The target was a DUF371 domain-containing protein from Thermoprotei, and the sequence used may represent just one domain of it.

Target sequence: MEHIIAKGHANIKATHPSTFEVTKENWLTPQGDCIIGISASKSPKQFSKEFKNIAKREDAVILAILLSNGAFDYIIGKGSEKLTFKDNTRMVFRKSSYISNNTVMIKANKAARDISRKLIDKLKKGRILHILLIAISV

Its site was a largely hydrophobic surface of β-strands, which presented Val61, Leu63, Ile65, Phe72, Tyr74, Ile76, Leu132, Ile134 and Ile136. Nearby loops supplied Met1, Asn109 and Val138, a strand carried Lys78, and a helix carried Lys118. The binder was a nanobody of 118 residues, numbered sequentially along the chain instead of by an antibody scheme.

Starting design: QVQLVEYGGGSVQAGGYLRLSCVASGSISRFLLMGWYRQAPGKERELVASIILNGRTIYADSVKGRFTISRDNAKNTVYLQMNSLKPEDTAVYYCAAIPLANLGRMYWGQGTQVTVSS

Predicted complex (target, then binder):
Amino acid sequence: MEHIIAKGHANIKATHPSTFEVTKENWLTPQGDCIIGISASKSPKQFSKEFKNIAKREDAVILAILLSNGAFDYIIGKGSEKLTFKDNTRMVFRKSSYISNNTVMIKANKAARDISRKLIDKLKKGRILHILLIAISV
Amino acid sequence: QVQLVEYGGGSVQAGGYLRLSCVASGSISRFLLMGWYRQAPGKERELVASIILNGRTIYADSVKGRFTISRDNAKNTVYLQMNSLKPEDTAVYYCAAIPLANLGRMYWGQGTQVTVSS
């Protein structure tokens, strides 16, 4: 399990139709419509060897639990042998099967626009975002 | 497919304890997640505690150290031991689960009332 802590920001829109993203960068412009958290405590490169090994299995299921000030959401997707976890700044969750160095989940059932608006409203107020990533081989 | 039924709700004085149970029935399968959520009047439903297929547990900050989630796989049952209860814990408590057979769907129980009087 990975536990990532990030911050909300007033410019969060969370309207992107196919991805959502969390970044270690400490800024966000209104054009960043996939971003739901900034100043993240970890990048994909910093994830544990245990998590990466399980997530790189073709049968891996990945569960992302988002928590902020009582609000919550779940995103479920897949791992892949092609995941690299080489990016040191951003983690990207994708509805598609596209993989780059920042991809941490494919075939996600939710993108930024699908995340609970109650949760997004907390993040727009600058609340803390907790992200729990669990990889399970089934 | 899956039916969840909560048991063990009731009224208790502050400082007391209750144990909730949630029995899963129907098409029996392994669960990616089982958990407890609560909703107080006029408030949104919030996570209380979850237990994941791999045995890991997750707690809301407001209940850490006071509540314990556990499960009995042989009985398809998840439990919530609630200690040191406070009036702020008053809510309807819902069991929820995500079966491995249907990862896109969360199933909910009907809820059980917990009332903590001062």

All structures and binding outcomes described here were computed predictions, and none was measured. In the starting model, the binder's three CDR loops laid mostly aliphatic side chains against the strands. Its framework took part too: Tyr37 and Leu47 rested on the target's Phe72, Tyr37 hydrogen-bonded to the target's Tyr74, and Glu44 formed a salt bridge with the target's Lys118. Each trial mutated the working design, meaning the best design found up to that point.

Once I52V and I58N were introduced together in the first trial, the predicted interaction weakened sharply. In CDR2, Ile52 had lain against the target's Leu63 and Ile58 against its Leu132, but the variant could not be placed on the target with confidence. Valine shortened one hydrophobic side chain and asparagine made the other polar. Either could have been costly, and the pair was discarded.

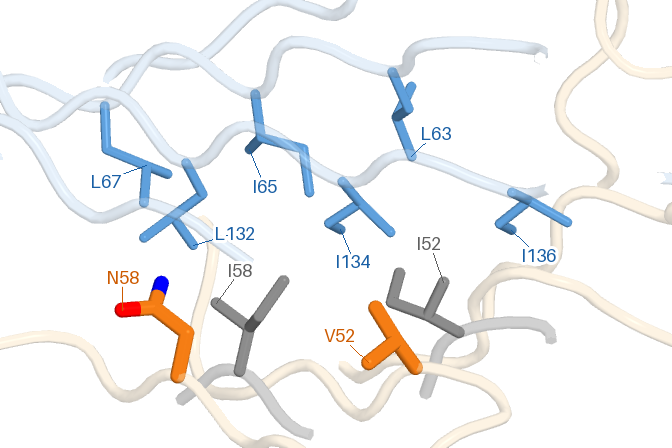
I52V and I58N are shown near the target's Leu63, Leu132 and Ile134, with old side chains in gray, new ones in orange and target residues in blue. Throughout, dashed lines are the polar contacts of just the one model drawn; the text follows the consensus of the predictions, so the two can differ.

The next trial concerned L32Y, and predicted binding became much worse. Leu32 in CDR1 had nestled among the target's Val61, Leu63, Ile76 and Ile136, whereas tyrosine yielded no reliable pose. A larger, rigid ring tipped with a hydroxyl probably fitted poorly among these aliphatic neighbors. Leucine stayed.

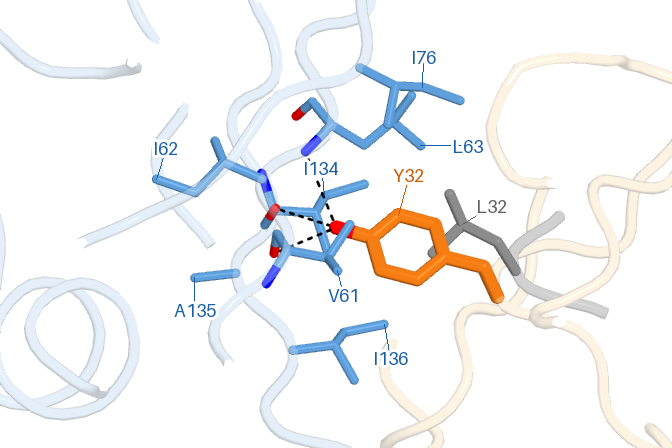
L32Y is shown with the target's Val61, Leu63, Ile76 and Ile136.

N54G rendered the binder less sticky toward the target in the model. Asn54 in CDR2 had only grazed the target's Ile134, yet the glycine variant had no dependable placement. So faint a contact hardly explained the loss, though glycine may have made the loop too flexible. The mutation was dropped.

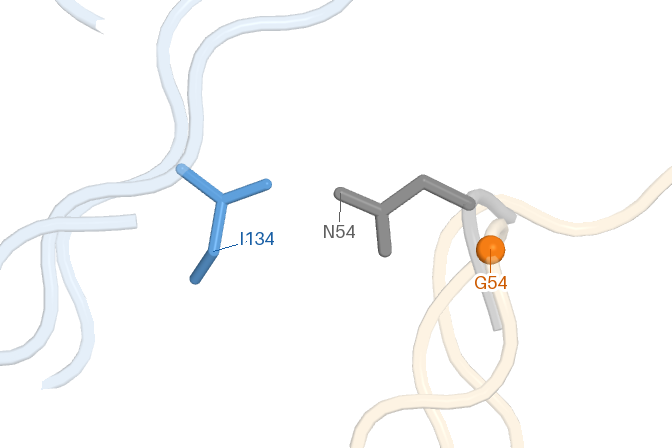
N54G is shown beside the target's Ile134.

The calculations indicated that L33F with L100H strongly disfavored complex formation. Leu33 in CDR1 had pressed on the target's Tyr74, and Leu100 in CDR3 on its Val138. With rings at both positions, the binder's placement became uncertain. Phenylalanine's bulk or histidine's polarity might have been responsible, and neither was kept.

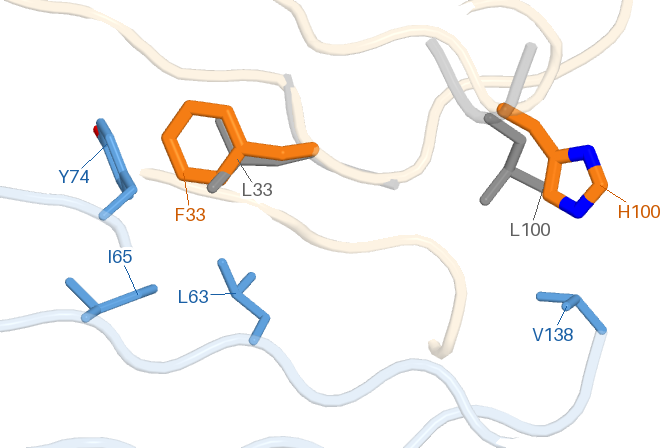
L33F and L100H are overlaid on the earlier design's pose, near the target's Leu63, Tyr74 and Val138.

In the L103W variant, predicted recognition of the target improved over the working design. Leu103 in CDR3 had touched the target's Val61 and Ile76. Tryptophan kept the contact with Ile76 and, in place of Val61, reached the target's Gly77 and Lys78. Its broad indole ring can lie along backbone and the aliphatic stem of a lysine, which plausibly suited this part of the site. L103W entered the working design.

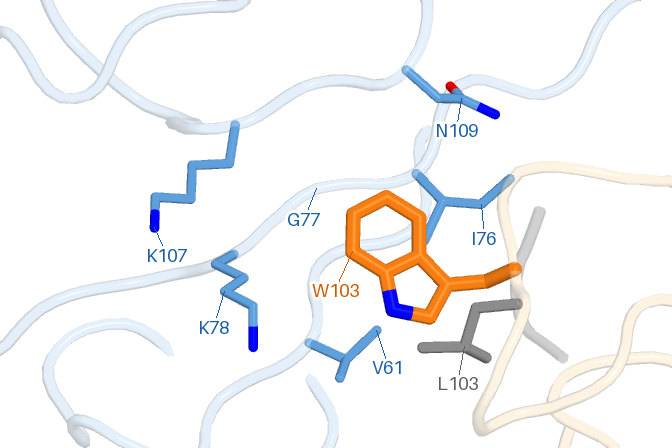
L103W is shown with the target's Val61, Ile76, Gly77 and Lys78.

When G104N was added, the modelled interaction weakened greatly. Gly104, next to the new tryptophan in CDR3, had just brushed the target's Asn109, and the asparagine variant gave no trustworthy pose. The contacts did not reveal why, and the working design kept its glycine.

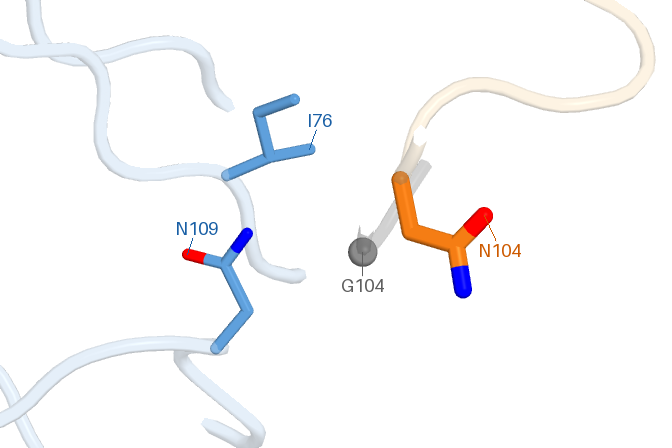
G104N is shown near the target's Ile76 and Asn109.

For R56T, the consequence was better predicted binding. Arg56 in CDR2 had leaned on the target's Met1 and Ile134, while threonine only skimmed Met1. Since contact decreased, packing did not account for the gain. A long, charged side chain may have been a burden beside these nonpolar residues, and a compact, neutral one easier to accommodate. R56T was carried forward.

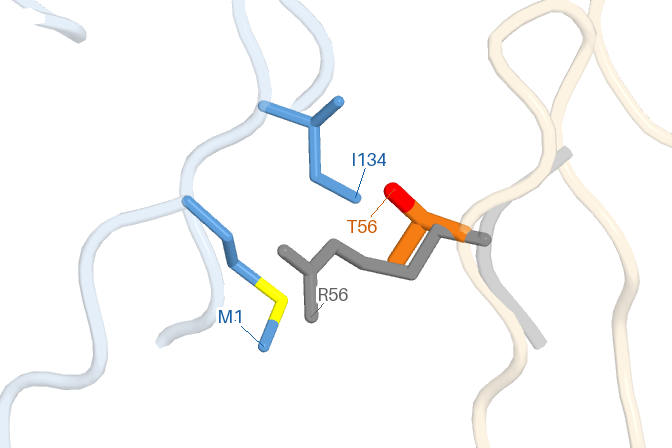
R56T is shown with the target's Met1 and Ile134.

L53P and I58F together made the binder far less sticky, according to the prediction. In CDR2, Leu53 had covered the target's Ile136, and Ile58 had sat against its Ile65 and Leu132. No convincing complex emerged for the variant. Proline could have distorted the loop, or phenylalanine could have crowded its neighbors, and both were set aside.

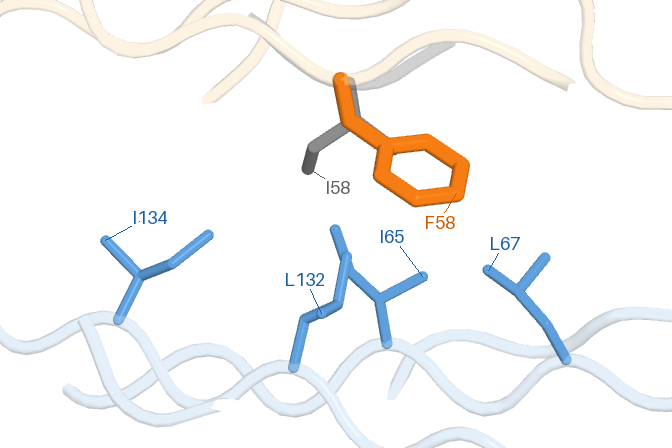
I58F is shown among the target's Ile65, Leu67, Leu132 and Ile134.

The calculations found that L53V with L100N heavily disfavored the complex. The binder's two leucines had met the target's Ile136 and Val138, respectively, and their replacement left the pose unresolved. Valine had less reach, and asparagine offered a polar amide to a nonpolar partner, but the trial could not separate these effects. Both leucines remained.

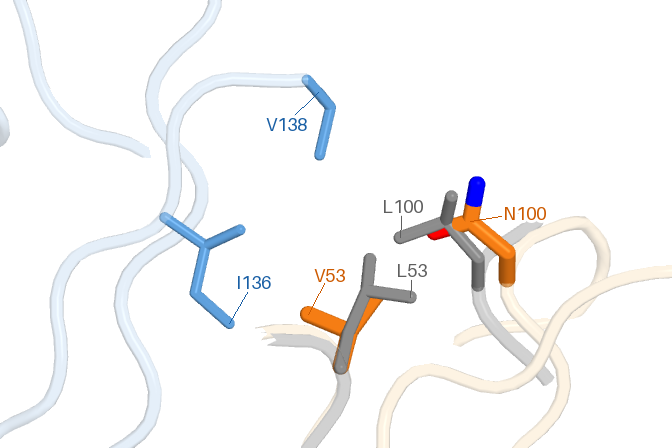
L53V and L100N are overlaid on the earlier design's pose, beside the target's Ile136 and Val138.

In the T56G variant, computed recognition was much poorer than in the working design. Thr56 had made only marginal contact with the target's Met1, yet glycine left the binder without a reliable pose. The benefit of replacing arginine therefore seemed to involve more than shedding bulk. Threonine's branched side chain may have helped hold CDR2 in shape, and it was retained.

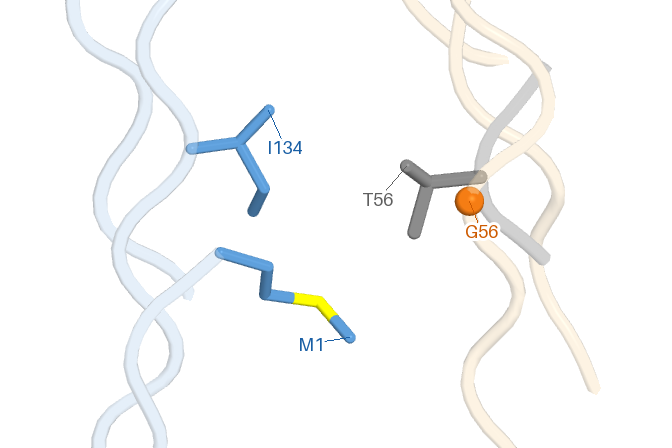
T56G is shown near the target's Met1 and Ile134.

With L53R in place, the predicted interaction weakened markedly. Arginine still lay against the target's Ile136, as leucine had. Elsewhere, however, the binder's Asn54 lost a contact it had by then made with Ile136, and Trp103 lost a backbone hydrogen bond to the target's Asn109. A long, charged residue on this hydrophobic patch may have shifted the whole binder, so leucine was kept.

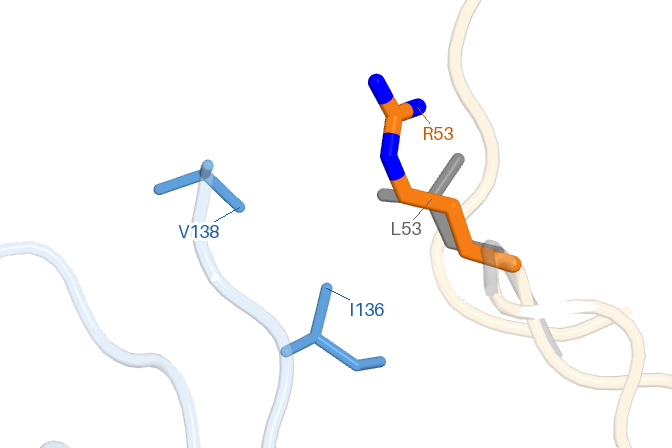
L53R is shown with the target's Ile136 and Val138.

The following trial examined L33V, and predicted binding improved. Leu33 had contacted only the target's Tyr74, whereas valine touched both Tyr74 and Leu63, although the binder's Leu53 slipped off the target's Ile136. The shorter side chain may have let CDR1 settle closer to the strands. This reading also fitted the poor result of the pair containing the larger phenylalanine. L33V joined the working design.

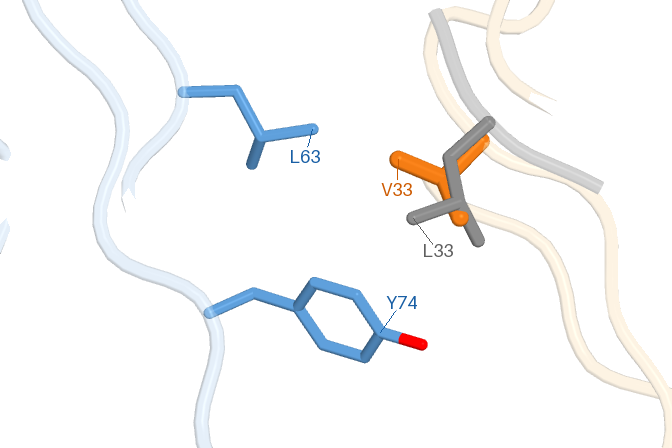
L33V is shown with the target's Leu63 and Tyr74.

Together, I28L and G104N rendered the binder stickier in the model. Position 28 in CDR1 made no lasting contact with the target as either residue. In CDR3, Asn104 hydrogen-bonded to the target's Asn109, which glycine had merely brushed; two amides can pair well because each both donates and accepts. The binder's Leu53 also regained the target's Ile136, while Trp103 left Gly77.

Both mutations were carried forward, but neither could be credited alone. G104N had fared very badly before R56T and L33V were present, so its effect apparently depended on those changes, on I28L, or on some combination.

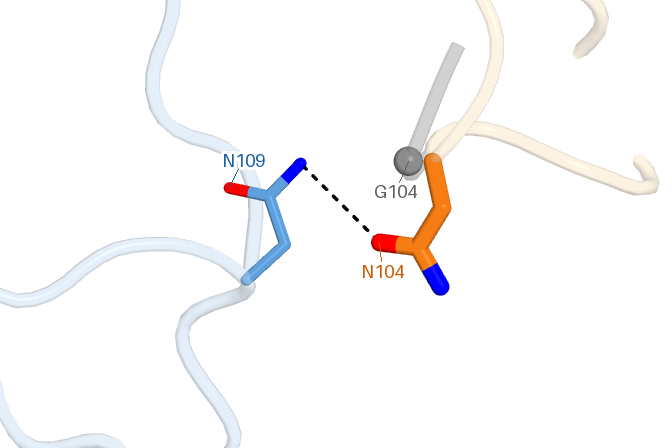
G104N is shown beside the target's Asn109.

The calculations indicated that L53Y with I98L strongly disfavored association. Leu53 in CDR2 had rested on the target's Ile136, and Ile98 in CDR3 had bridged its Tyr74 and Ile76. The variant could not be confidently positioned. Tyrosine added bulk and leucine moved a branch point, and either might have spoiled a close fit. The working design was unchanged.

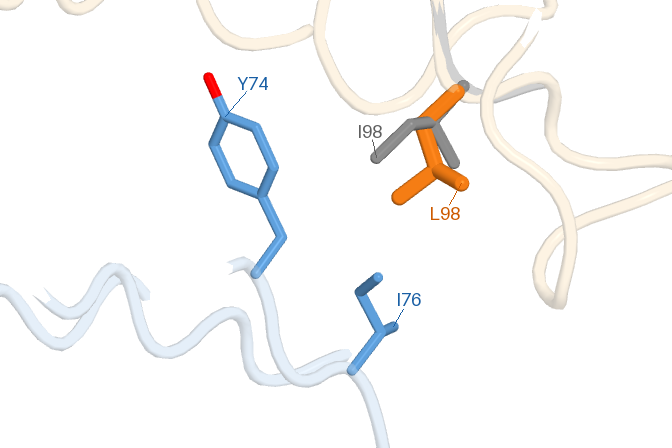
I98L is overlaid on the earlier design's pose, with the target's Tyr74 and Ile76.

In the I52L variant, predicted recognition fell far below that of the working design. Leucine touched the same target residues as isoleucine, Leu63 and Ile134, but the binder's neighboring Leu53 lost Ile136. That contact had also vanished in the favorable L33V trial, so it was an incomplete explanation. Isoleucine's exact shape may have mattered for seating CDR2, and it stayed.

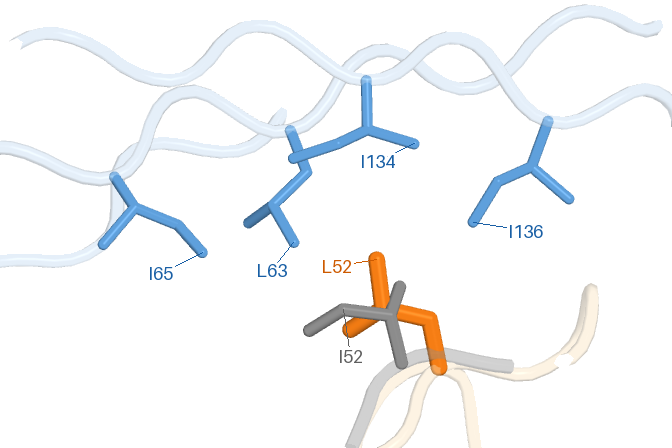
I52L is shown with the target's Leu63, Ile65, Ile134 and Ile136.

Once V33W was introduced, the modelled interaction weakened drastically. Val33 had fitted against the target's Leu63 and Tyr74, and tryptophan gave no credible pose. Taken with the phenylalanine, leucine and valine results, this suggested a tight space suited to a small hydrophobic residue. Valine was retained.

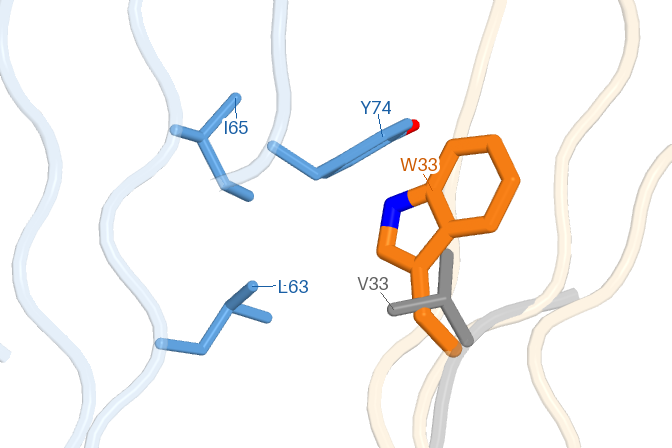
V33W is overlaid on the earlier design's pose, near the target's Leu63, Ile65 and Tyr74.

For M106L, the predicted consequence was worse binding. Met106 in CDR3 had lain against the target's Tyr74, whereas leucine held no consistent contact with the target. The binder's Trp103 recovered the target's Gly77, evidently without making up the difference. Methionine's longer, flexible chain probably reached the aromatic ring more easily, and the mutation was not adopted.

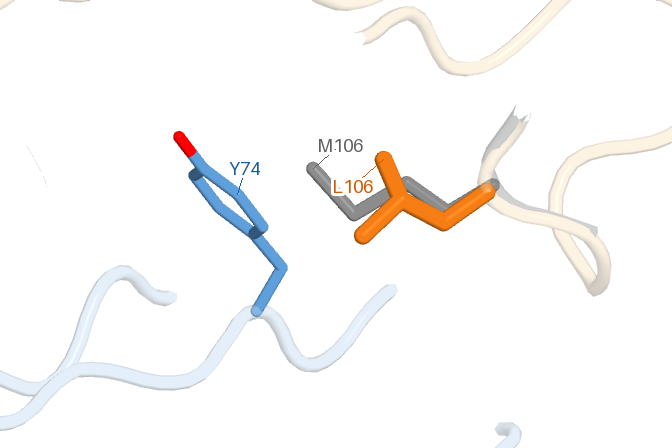
M106L is shown beside the target's Tyr74.

The best design overall thus carried I28L, L33V, R56T, L103W and G104N. Its interface was modelled with confidence, and it was predicted to bind far better than the starting design.

Final design: QVQLVEYGGGSVQAGGYLRLSCVASGSLSRFLVMGWYRQAPGKERELVASIILNGTTIYADSVKGRFTISRDNAKNTVYLQMNSLKPEDTAVYYCAAIPLANWNRMYWGQGTQVTVSS

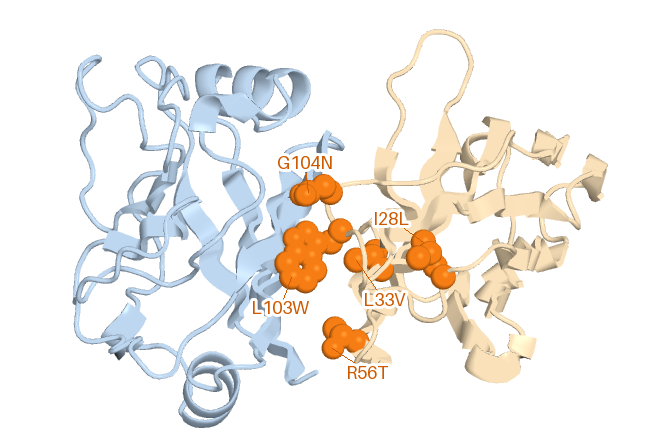
The final complex is shown with the target in pale blue, the binder in pale orange and the side chains that differ from the start as orange spheres.

For this target, the predictions favored closely fitted aliphatic side chains across the strands. In CDR1, that meant Leu32 on the target's Val61 and Ile76, and a small Val33 on its Leu63 and Tyr74. In CDR2, it meant Ile52 on the target's Leu63 and Ile134, and Leu53 on its Ile136, supported by the binder's Asn54 and a compact, neutral Thr56. The binder's Ile58, Ile98 and Leu100 added hydrophobic contacts, though they were only ever mutated in pairs.

The target's Tyr74 was a hub, meeting the binder's Val33, Ile98 and flexible Met106 and hydrogen-bonding to its Tyr37 and Ser50. Those last two were never varied, nor were the binder's Leu47 on Phe72 and Glu44 on Lys118. A large aromatic was favored at binder position 103, where tryptophan spanned the target's Val61, Ile76, Lys78 and Asn109. Beside it, Asn104 offered a hydrogen bond to Asn109, but was favorable only in the later sequence context.

The predictions argued against large rings at binder positions 32 and 33, arginine at 53 or 56, and glycine at 54 or 56. Even conservative swaps to leucine at 52 and 106 were disfavored, which suggested that this surface asked for the right shape and reach as well as hydrophobicity.